Client: What are the sequences?

Consultant: The target, an HsdS specificity domain protein of a type I restriction enzyme from Mycoplasma haemofelis: MSFSKETQDVRYLKFGDVCKIRSGTRFYPQFQTNSGFPIVRVKNIRDGQITTEGLSYCDPKNHNSAIIRQGDIVMARAGRTGVVGINLTGREFFFNENVFKLVPNRRFVTSRYLYLFLSRHQDIKTKLKG

The starting antibody Fv: VH: QVQLQQSRAELARPGASVKMSCKASGYTFTSHAMQWVKQRPGQALEWIGYISPLIGFTKNNQKFKDKATLTADKSSSTAYMQLSSLTSDDSAVYYCARIGAYKDYWGQGTTLTVSS VL: DIVLTQSPAILSVTPGDSVSLSCRASQSVGAALHWYQQRSHESPRLLITYVTLRASGIPSRFSGNGSGTDFTLNINSVETEDFGMYFCQQTYSTPWTFGGGTKLEIK

Folding the sequences together gives this model.
Amino acid sequence: MSFSKETQDVRYLKFGDVCKIRSGTRFYPQFQTNSGFPIVRVKNIRDGQITTEGLSYCDPKNHNSAIIRQGDIVMARAGRTGVVGINLTGREFFFNENVFKLVPNRRFVTSRYLYLFLSRHQDIKTKLKG
Amino acid sequence: QVQLQQSRAELARPGASVKMSCKASGYTFTSHAMQWVKQRPGQALEWIGYISPLIGFTKNNQKFKDKATLTADKSSSTAYMQLSSLTSDDSAVYYCARIGAYKDYWGQGTTLTVSS
Amino acid sequence: DIVLTQSPAILSVTPGDSVSLSCRASQSVGAALHWYQQRSHESPRLLITYVTLRASGIPSRFSGNGSGTDFTLNINSVETEDFGMYFCQQTYSTPWTFGGGTKLEIK
């Protein structure tokens, strides 16, 4: 996946060269609890950020799940596909299978740049919908 | 071996400003928020706010909006809090903390005394 | 702001007693309720996160329960190192707030 230039010295990189994608963990509804470690779902990605209303929870003892840390960028994989959010909540979360965590290649991009770029480019959101 | 080392006790006059530090080691500084908490003697803890060192984003308790300014220096892995327009109500111990999923790390606290 | 009311303010016990500390929220905080211990002249330390999850290294005599607005920290068979202050905290909505604390002291 290549991005358009702003100058005459433009280099084209595939999306996979600038960041990696990590999928979330499947969270079965029958194991949802009223307490435990919070899980981000697509409904928690709003207005370019992660929101904490209506979080799902699980017992983390039996989960080997990736964690959304402060400043991490997530993207909806299903539902509102391509919607992005940055974690500015001060909290950490698991995330389910309908959410991607984007890991920038620090040689080429920062998390802030990647977030701004993805939030403004509908074409990239559409391609990630599949 | 995460460690948060806070700066030494401060003595200040009313109306002055102070800037205290919290030096982090043993983890990737930019991957975690840094919290700041106030505790007056014999009283409860009070959340001041947090900073995301990666992008400099801060979220402050509205009570401290004009009192506390949170910054971070990525190159030295150090978070800072500046308190302005000091009054005796600002006399307290101030903690920095990194609070994660199952484990928290706290600095040792910086005592601020504001007296005339 | 969400107010957390802890009771009792002071709890005097003999080592070996079992106790329960209450934290009541002014509105629902879901499961975003945490418990901290602070011994005299020490920094706070996390005991219980998200109502029921013991933090790393916390002994099993500490447990938590509750939901919504009413939460309890239980200490089964109090030990001498358990005396000190206990605070609840909510992280459901900013500003994050702490309760006023319960002092656990020797009888």

Client: Where is the site?

Consultant: Mostly on target loops, around Ser35, Gln70 and Leu88 to Glu92, with strand residues such as Phe37 and Tyr57. Numbering is sequential along each chain; residues without VH or VL are the target's. Every structure and effect here is computed, with no binding measured. Each mutant is compared with the reference, the best design so far.

Client: What does VH Ile55Phe with VL Tyr50Ile/Thr91Ala do?

Consultant: VH Ile55 rests on Leu88 and Arg112. VL Tyr50 covers Gly36, Phe37, Pro38 and Tyr57, hydrogen-bonding to Arg91 and, backbone to backbone, Gly36. VL Thr91 also contacts Arg91. The mutant is predicted to bind far more weakly, with no reliable pose. Losing the broad tyrosine ring may matter, but the mutations cannot be separated.

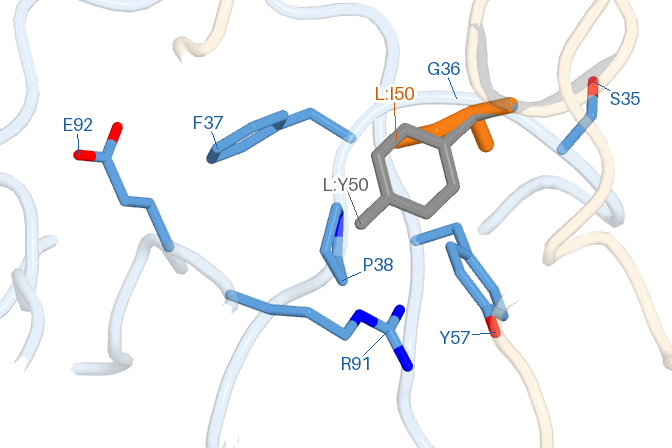
VL Tyr50Ile overlaid on the reference pose near Phe37, Tyr57 and Arg91, with the old side chain gray, the new orange and the target blue. In every panel, a dashed line is a polar contact in that particular model; the text goes by what most predictions agree on, which may be fewer bonds.

Client: And VH Tyr50Arg/Phe57Asn with VL Tyr50Val?

Consultant: VH Tyr50 lies along Leu88 to Gly90, hydrogen-bonding to the Leu88 and Thr89 backbone. VH Phe57 touches Leu88, and VL Tyr50 spans Gly36 to Pro38. This is predicted to be very harmful, and the placement becomes uncertain. Removing three aromatic rings probably sacrifices too much packing.

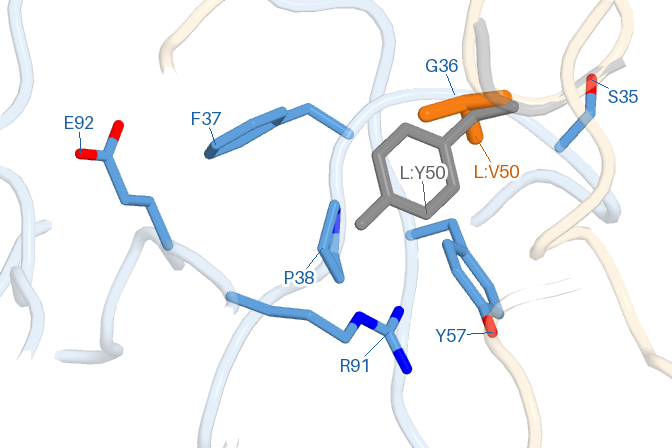
VL Tyr50Val overlaid on the reference pose beside Phe37, Pro38 and Tyr57.

Client: What about VH Tyr50Ser alone?

Consultant: This replaces the ring along Leu88 to Gly90. The mutant is predicted to bind more weakly, without a dependable pose. Serine keeps a hydroxyl but presumably lacks the reach and surface to use that loop.

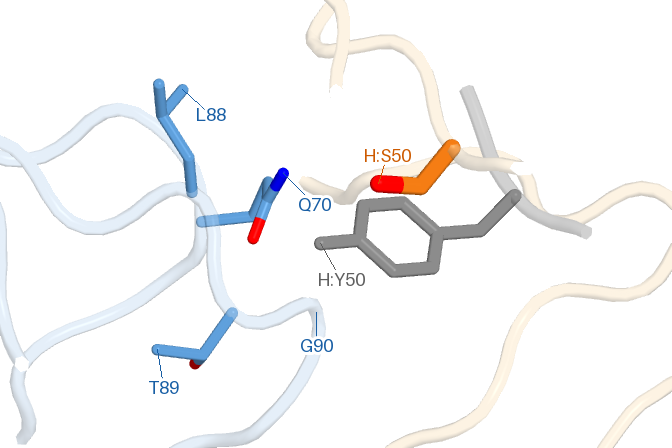
VH Tyr50Ser near Leu88, Thr89 and Gly90.

Client: VH Tyr50Leu/Gly100Tyr with VL Ala31Val?

Consultant: Besides that tyrosine, it changes VH Gly100, which grazes Glu92, and VL Ala31, against Ser35 and Tyr57. The combination is predicted to be very harmful, and no clear pose emerges. Leucine's side chain cannot hydrogen-bond, and the two enlarged residues might crowd the interface.

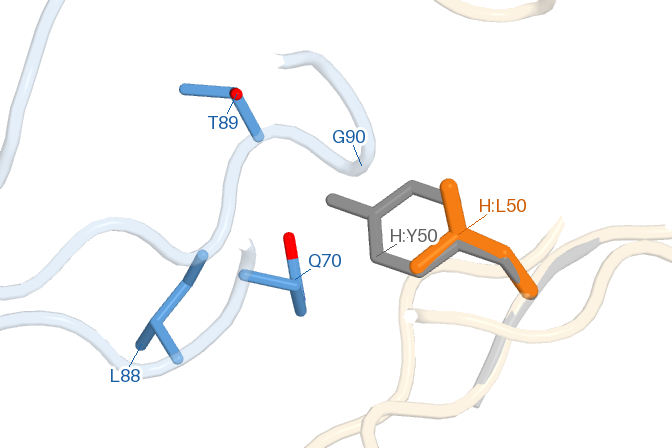
VH Tyr50Leu overlaid on the reference pose beside Leu88 to Gly90.

Client: How does VL Leu53Asp fare?

Consultant: The leucine sits against Gly36, Phe37 and Pro60. Its replacement is predicted to bind much more weakly, with no trustworthy placement. A carboxylate would likely shed water at this nonpolar patch without finding a partner.

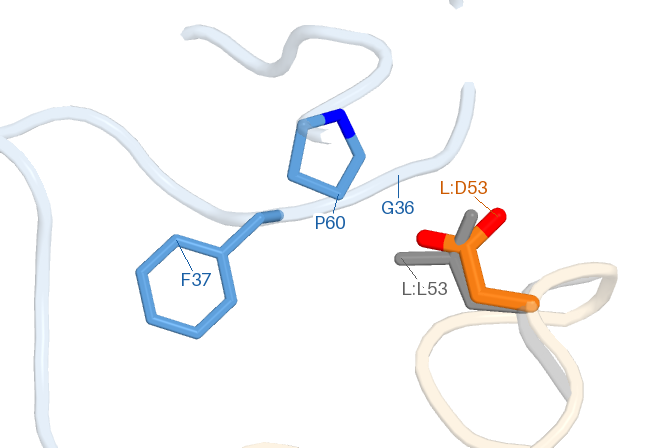
VL Leu53Asp overlaid on the reference pose near Gly36, Phe37 and Pro60.

Client: And VH Ser52Ile?

Consultant: The serine touches Gln70. The mutation is predicted to be helpful and enters the reference. Isoleucine keeps Gln70 and reaches Leu88. That added hydrophobic contact seems to outweigh losing the VH His32 packing on Arg69 and the VL Tyr50 hydrogen bond to Arg91.

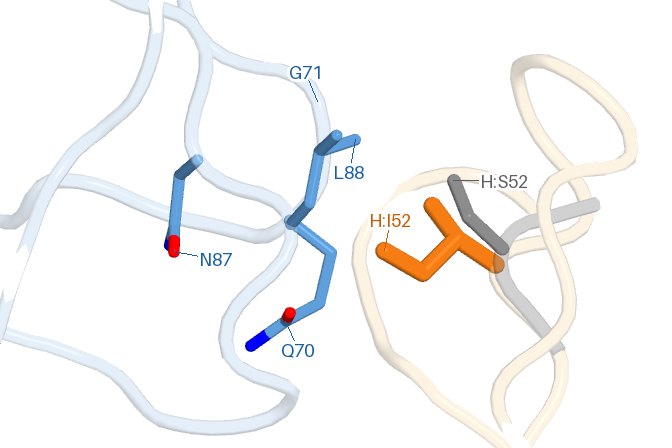
VH Ser52Ile with Gln70 and Leu88.

Client: What about VH Thr30Ala?

Consultant: The threonine has no lasting target contact. The change is predicted to be harmless, about level with the reference, and is not kept. Alanine makes no steady contact either, and added packing by VH Ala101 on Glu92 and VH Tyr102 on Phe37 brings no evident benefit.

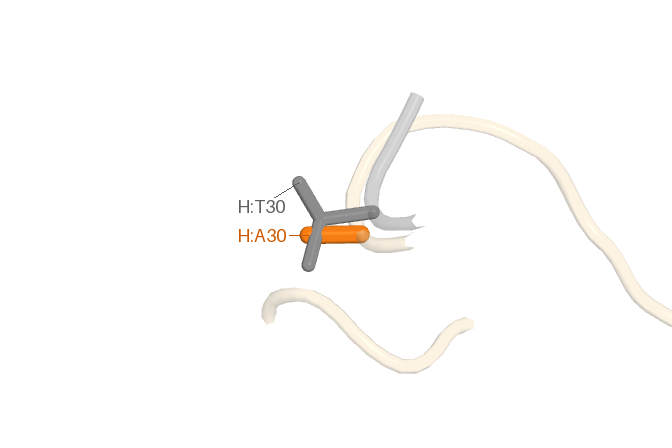
VH Thr30Ala, with no target residue near enough to show.

Client: VH Ala33Pro?

Consultant: The alanine nestles against Gln70. Proline is predicted to be very harmful, leaving the pose unresolved. It removes a backbone NH and restricts the chain, which may distort this part of CDR-H1.

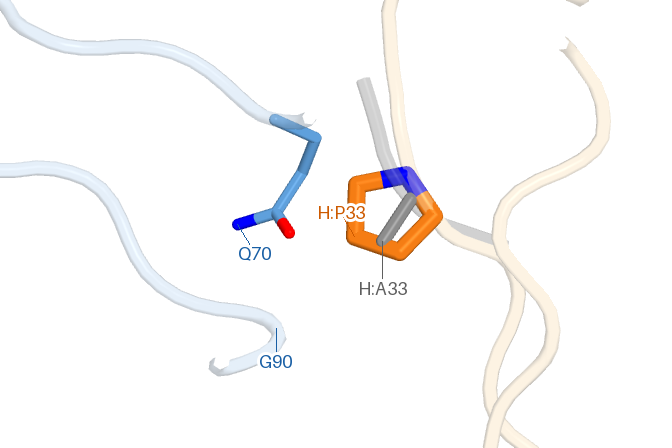
VH Ala33Pro beside Gln70 and Gly90.

Client: What does VH Tyr50Gln do?

Consultant: The tyrosine now packs on Thr89 and Gly90, still hydrogen-bonding to the Leu88 and Thr89 backbone. The mutant is predicted to bind more weakly. Glutamine retains only the Leu88 bond. Together with serine, this suggests that a polar group is insufficient without the ring.

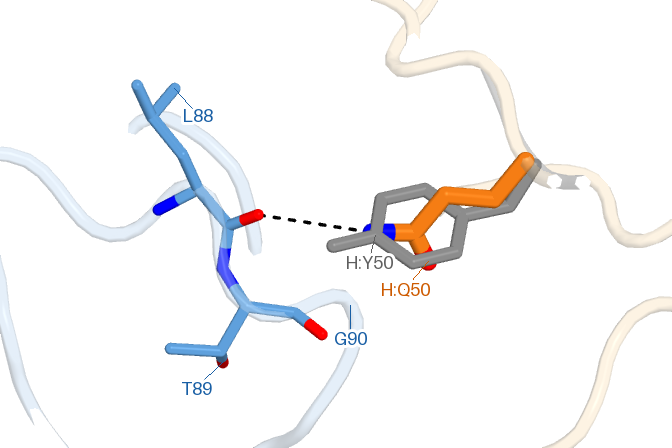
VH Tyr50Gln next to Leu88, Thr89 and Gly90.

Client: And VH His32Tyr/Ile52Ser/Leu54Glu?

Consultant: VH His32 hydrogen-bonds to Glu92, VH Ile52 meets Gln70 and Leu88, and VL is unchanged; VH Leu54 touches Gly71. Much weaker binding is predicted, with no convincing pose. Restoring serine presumably surrenders the Leu88 contact, but the starting design tolerates serine, so the other mutations probably contribute.

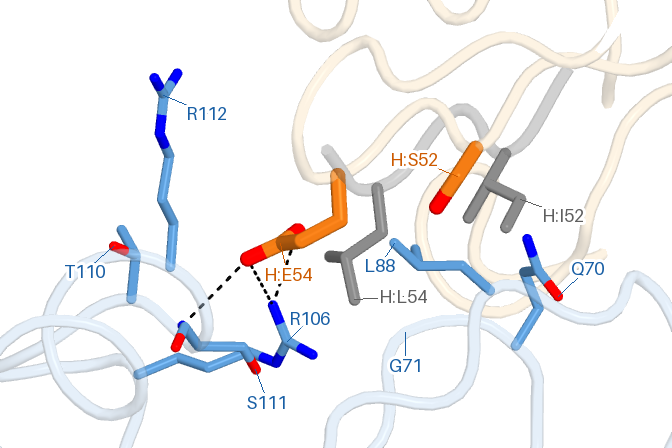
VH Ile52Ser/Leu54Glu near Gln70, Gly71, Leu88 and Arg112.

Client: VH Ile99Leu with VL Thr52Asn/Leu53Thr?

Consultant: VH Ile99 leans on Arg91, VL Thr52 hydrogen-bonds to Ser35, and VL Leu53 covers the Phe37 patch. The set is predicted to be harmful. VL Asn52 preserves the bond, but VH Leu99 only brushes Gly90 and Glu92, and VL Thr53 just grazes Gly36 and Pro60. Lost packing on Arg91 and Phe37 is the likely cost.

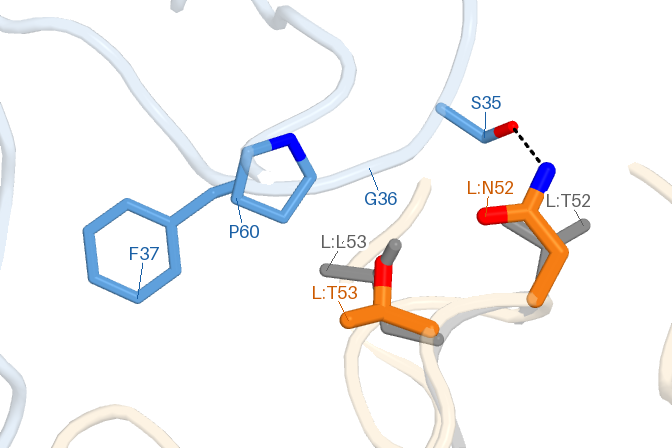
VL Thr52Asn/Leu53Thr beside Ser35, Gly36, Phe37 and Pro60.

Client: How about VH Ser31Asn/His32Lys with VL Val51Ile?

Consultant: VH Ser31 skims Arg69, Gln70 and Glu92, VH His32 bonds to Glu92, and VL Val51 touches Ser35. This mutant is predicted to bind more tightly and becomes the reference. VH Asn31 packs on Arg69 and forms a backbone-to-backbone hydrogen bond with Gln70. VL Ile51 keeps Ser35, and VL Tyr50 regains its Arg91 bond. However, VH Lys32 gives up the Glu92 bond and brings a like charge near Arg69, while VH Leu54 leaves Gly71. The gains apparently prevail, though no single mutation can take the credit.

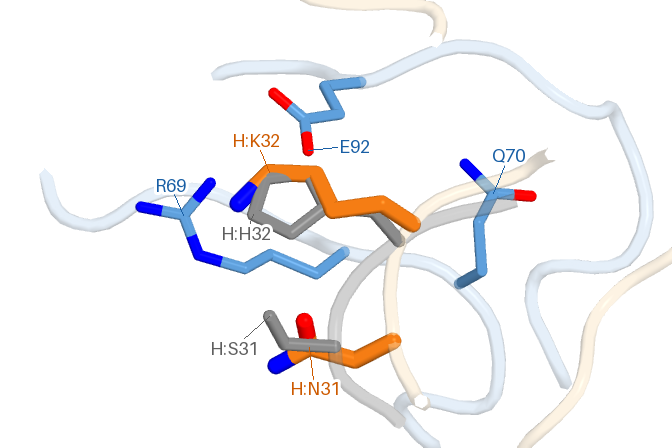
VH Ser31Asn/His32Lys with Arg69, Gln70 and Glu92.

Client: And VL Trp96Ser?

Consultant: The indole lies against Gly90 and Arg91. The mutation is predicted to be harmful. Serine holds no steady target contact, probably leaving a gap where the large ring supports that loop.

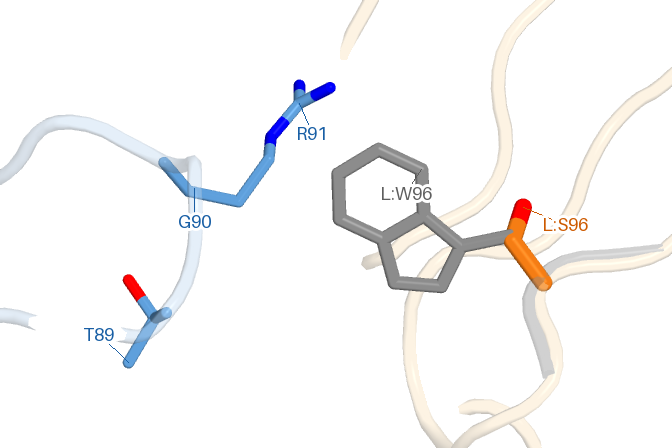
VL Trp96Ser near Thr89, Gly90 and Arg91.

Client: VH Lys32Arg with VL Ala31Ile/Tyr50Ile?

Consultant: VH Lys32 is near Arg69, VL Ala31 touches Tyr57, and VL Tyr50 contacts Gly36, Pro38, Tyr57 and Arg91. The mutant is predicted to bind far more weakly and has no settled pose. Every replacement of VL Tyr50 accompanies a large drop, which implicates the ring, although it is never changed alone.

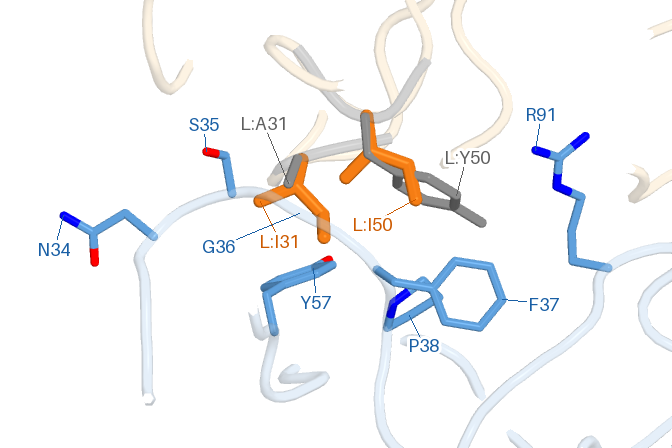
VL Ala31Ile/Tyr50Ile overlaid on the reference pose near Ser35, Pro38 and Tyr57.

Client: What of VH Ile99Phe with VL Ala31Thr/Leu53Ile?

Consultant: The original residues contact Arg91, Tyr57 and the Phe37 patch, respectively. Together the mutations are predicted to be very harmful, with the placement in doubt. Phenylalanine and threonine add bulk and isoleucine shifts a branch point, so poor fit is plausible, but the culprit is unclear.

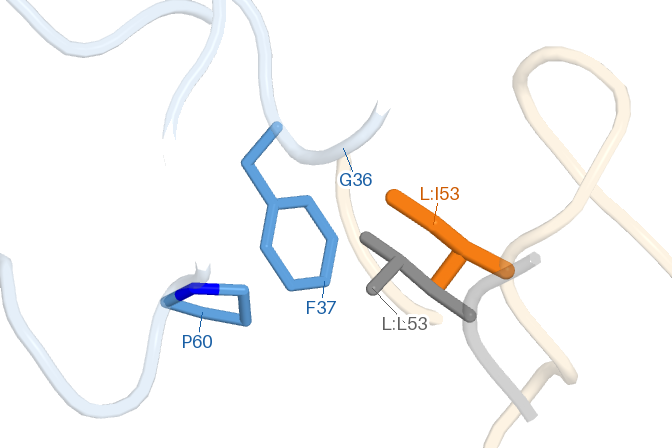
VL Leu53Ile beside Gly36, Phe37 and Pro60.

Client: And VL Gly30Glu?

Consultant: The glycine has no regular contact with the target. The mutation is predicted to be helpful and is kept. Glutamate hydrogen-bonds to the Gly54 backbone and to Tyr57, on which it also packs. VL Tyr50 regains Phe37, and VL Tyr92 meets Glu53. A long side chain ending in hydrogen-bond acceptors seems to extend the interface to unused partners.

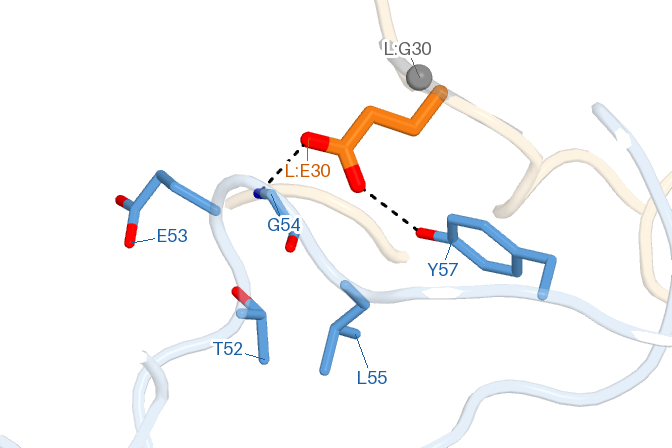
VL Gly30Glu with Gly54 and Tyr57.

Client: Which design is best overall?

Consultant: The one carrying VH Ser31Asn/His32Lys/Ser52Ile and VL Gly30Glu/Val51Ile. It is predicted to bind far more tightly than the start, with a confidently modelled interface: VH: QVQLQQSRAELARPGASVKMSCKASGYTFTNKAMQWVKQRPGQALEWIGYIIPLIGFTKNNQKFKDKATLTADKSSSTAYMQLSSLTSDDSAVYYCARIGAYKDYWGQGTTLTVSS VL: DIVLTQSPAILSVTPGDSVSLSCRASQSVEAALHWYQQRSHESPRLLITYITLRASGIPSRFSGNGSGTDFTLNINSVETEDFGMYFCQQTYSTPWTFGGGTKLEIK

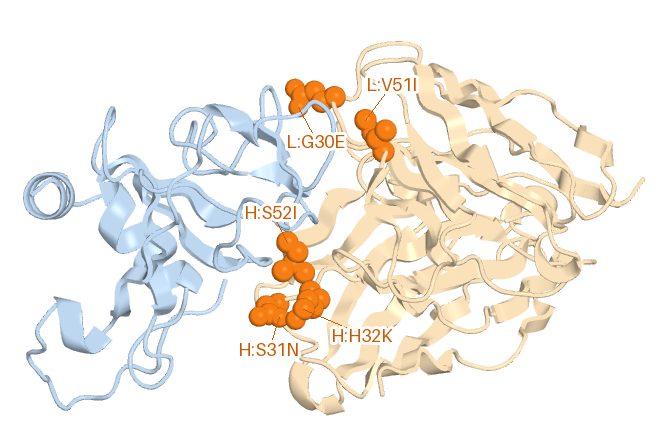
The final complex, with the target pale blue, the binder pale orange and the changed side chains as orange spheres.

Client: So what does this target want?

Consultant: The predictions favor aromatic rings around the Leu88 to Arg91 loop: VH Tyr50, which also hydrogen-bonds to its backbone, and VL Trp96. VL Tyr50 appears to anchor Gly36 to Pro38, on less direct evidence. They also favor hydrophobic side chains at VH 52 for Leu88 and VL 53 for Phe37 and Pro60, and glutamate at VL 30 for Gly54 and Tyr57. VH Asn31, beside Arg69 and Gln70, is supported only as part of a group.

They argue against shrinking those rings, putting aspartate on the Phe37 patch or placing proline at VH 33. Enlarging VL Ala31 or replacing VH Ile99 also looks risky, though both appear only in combinations.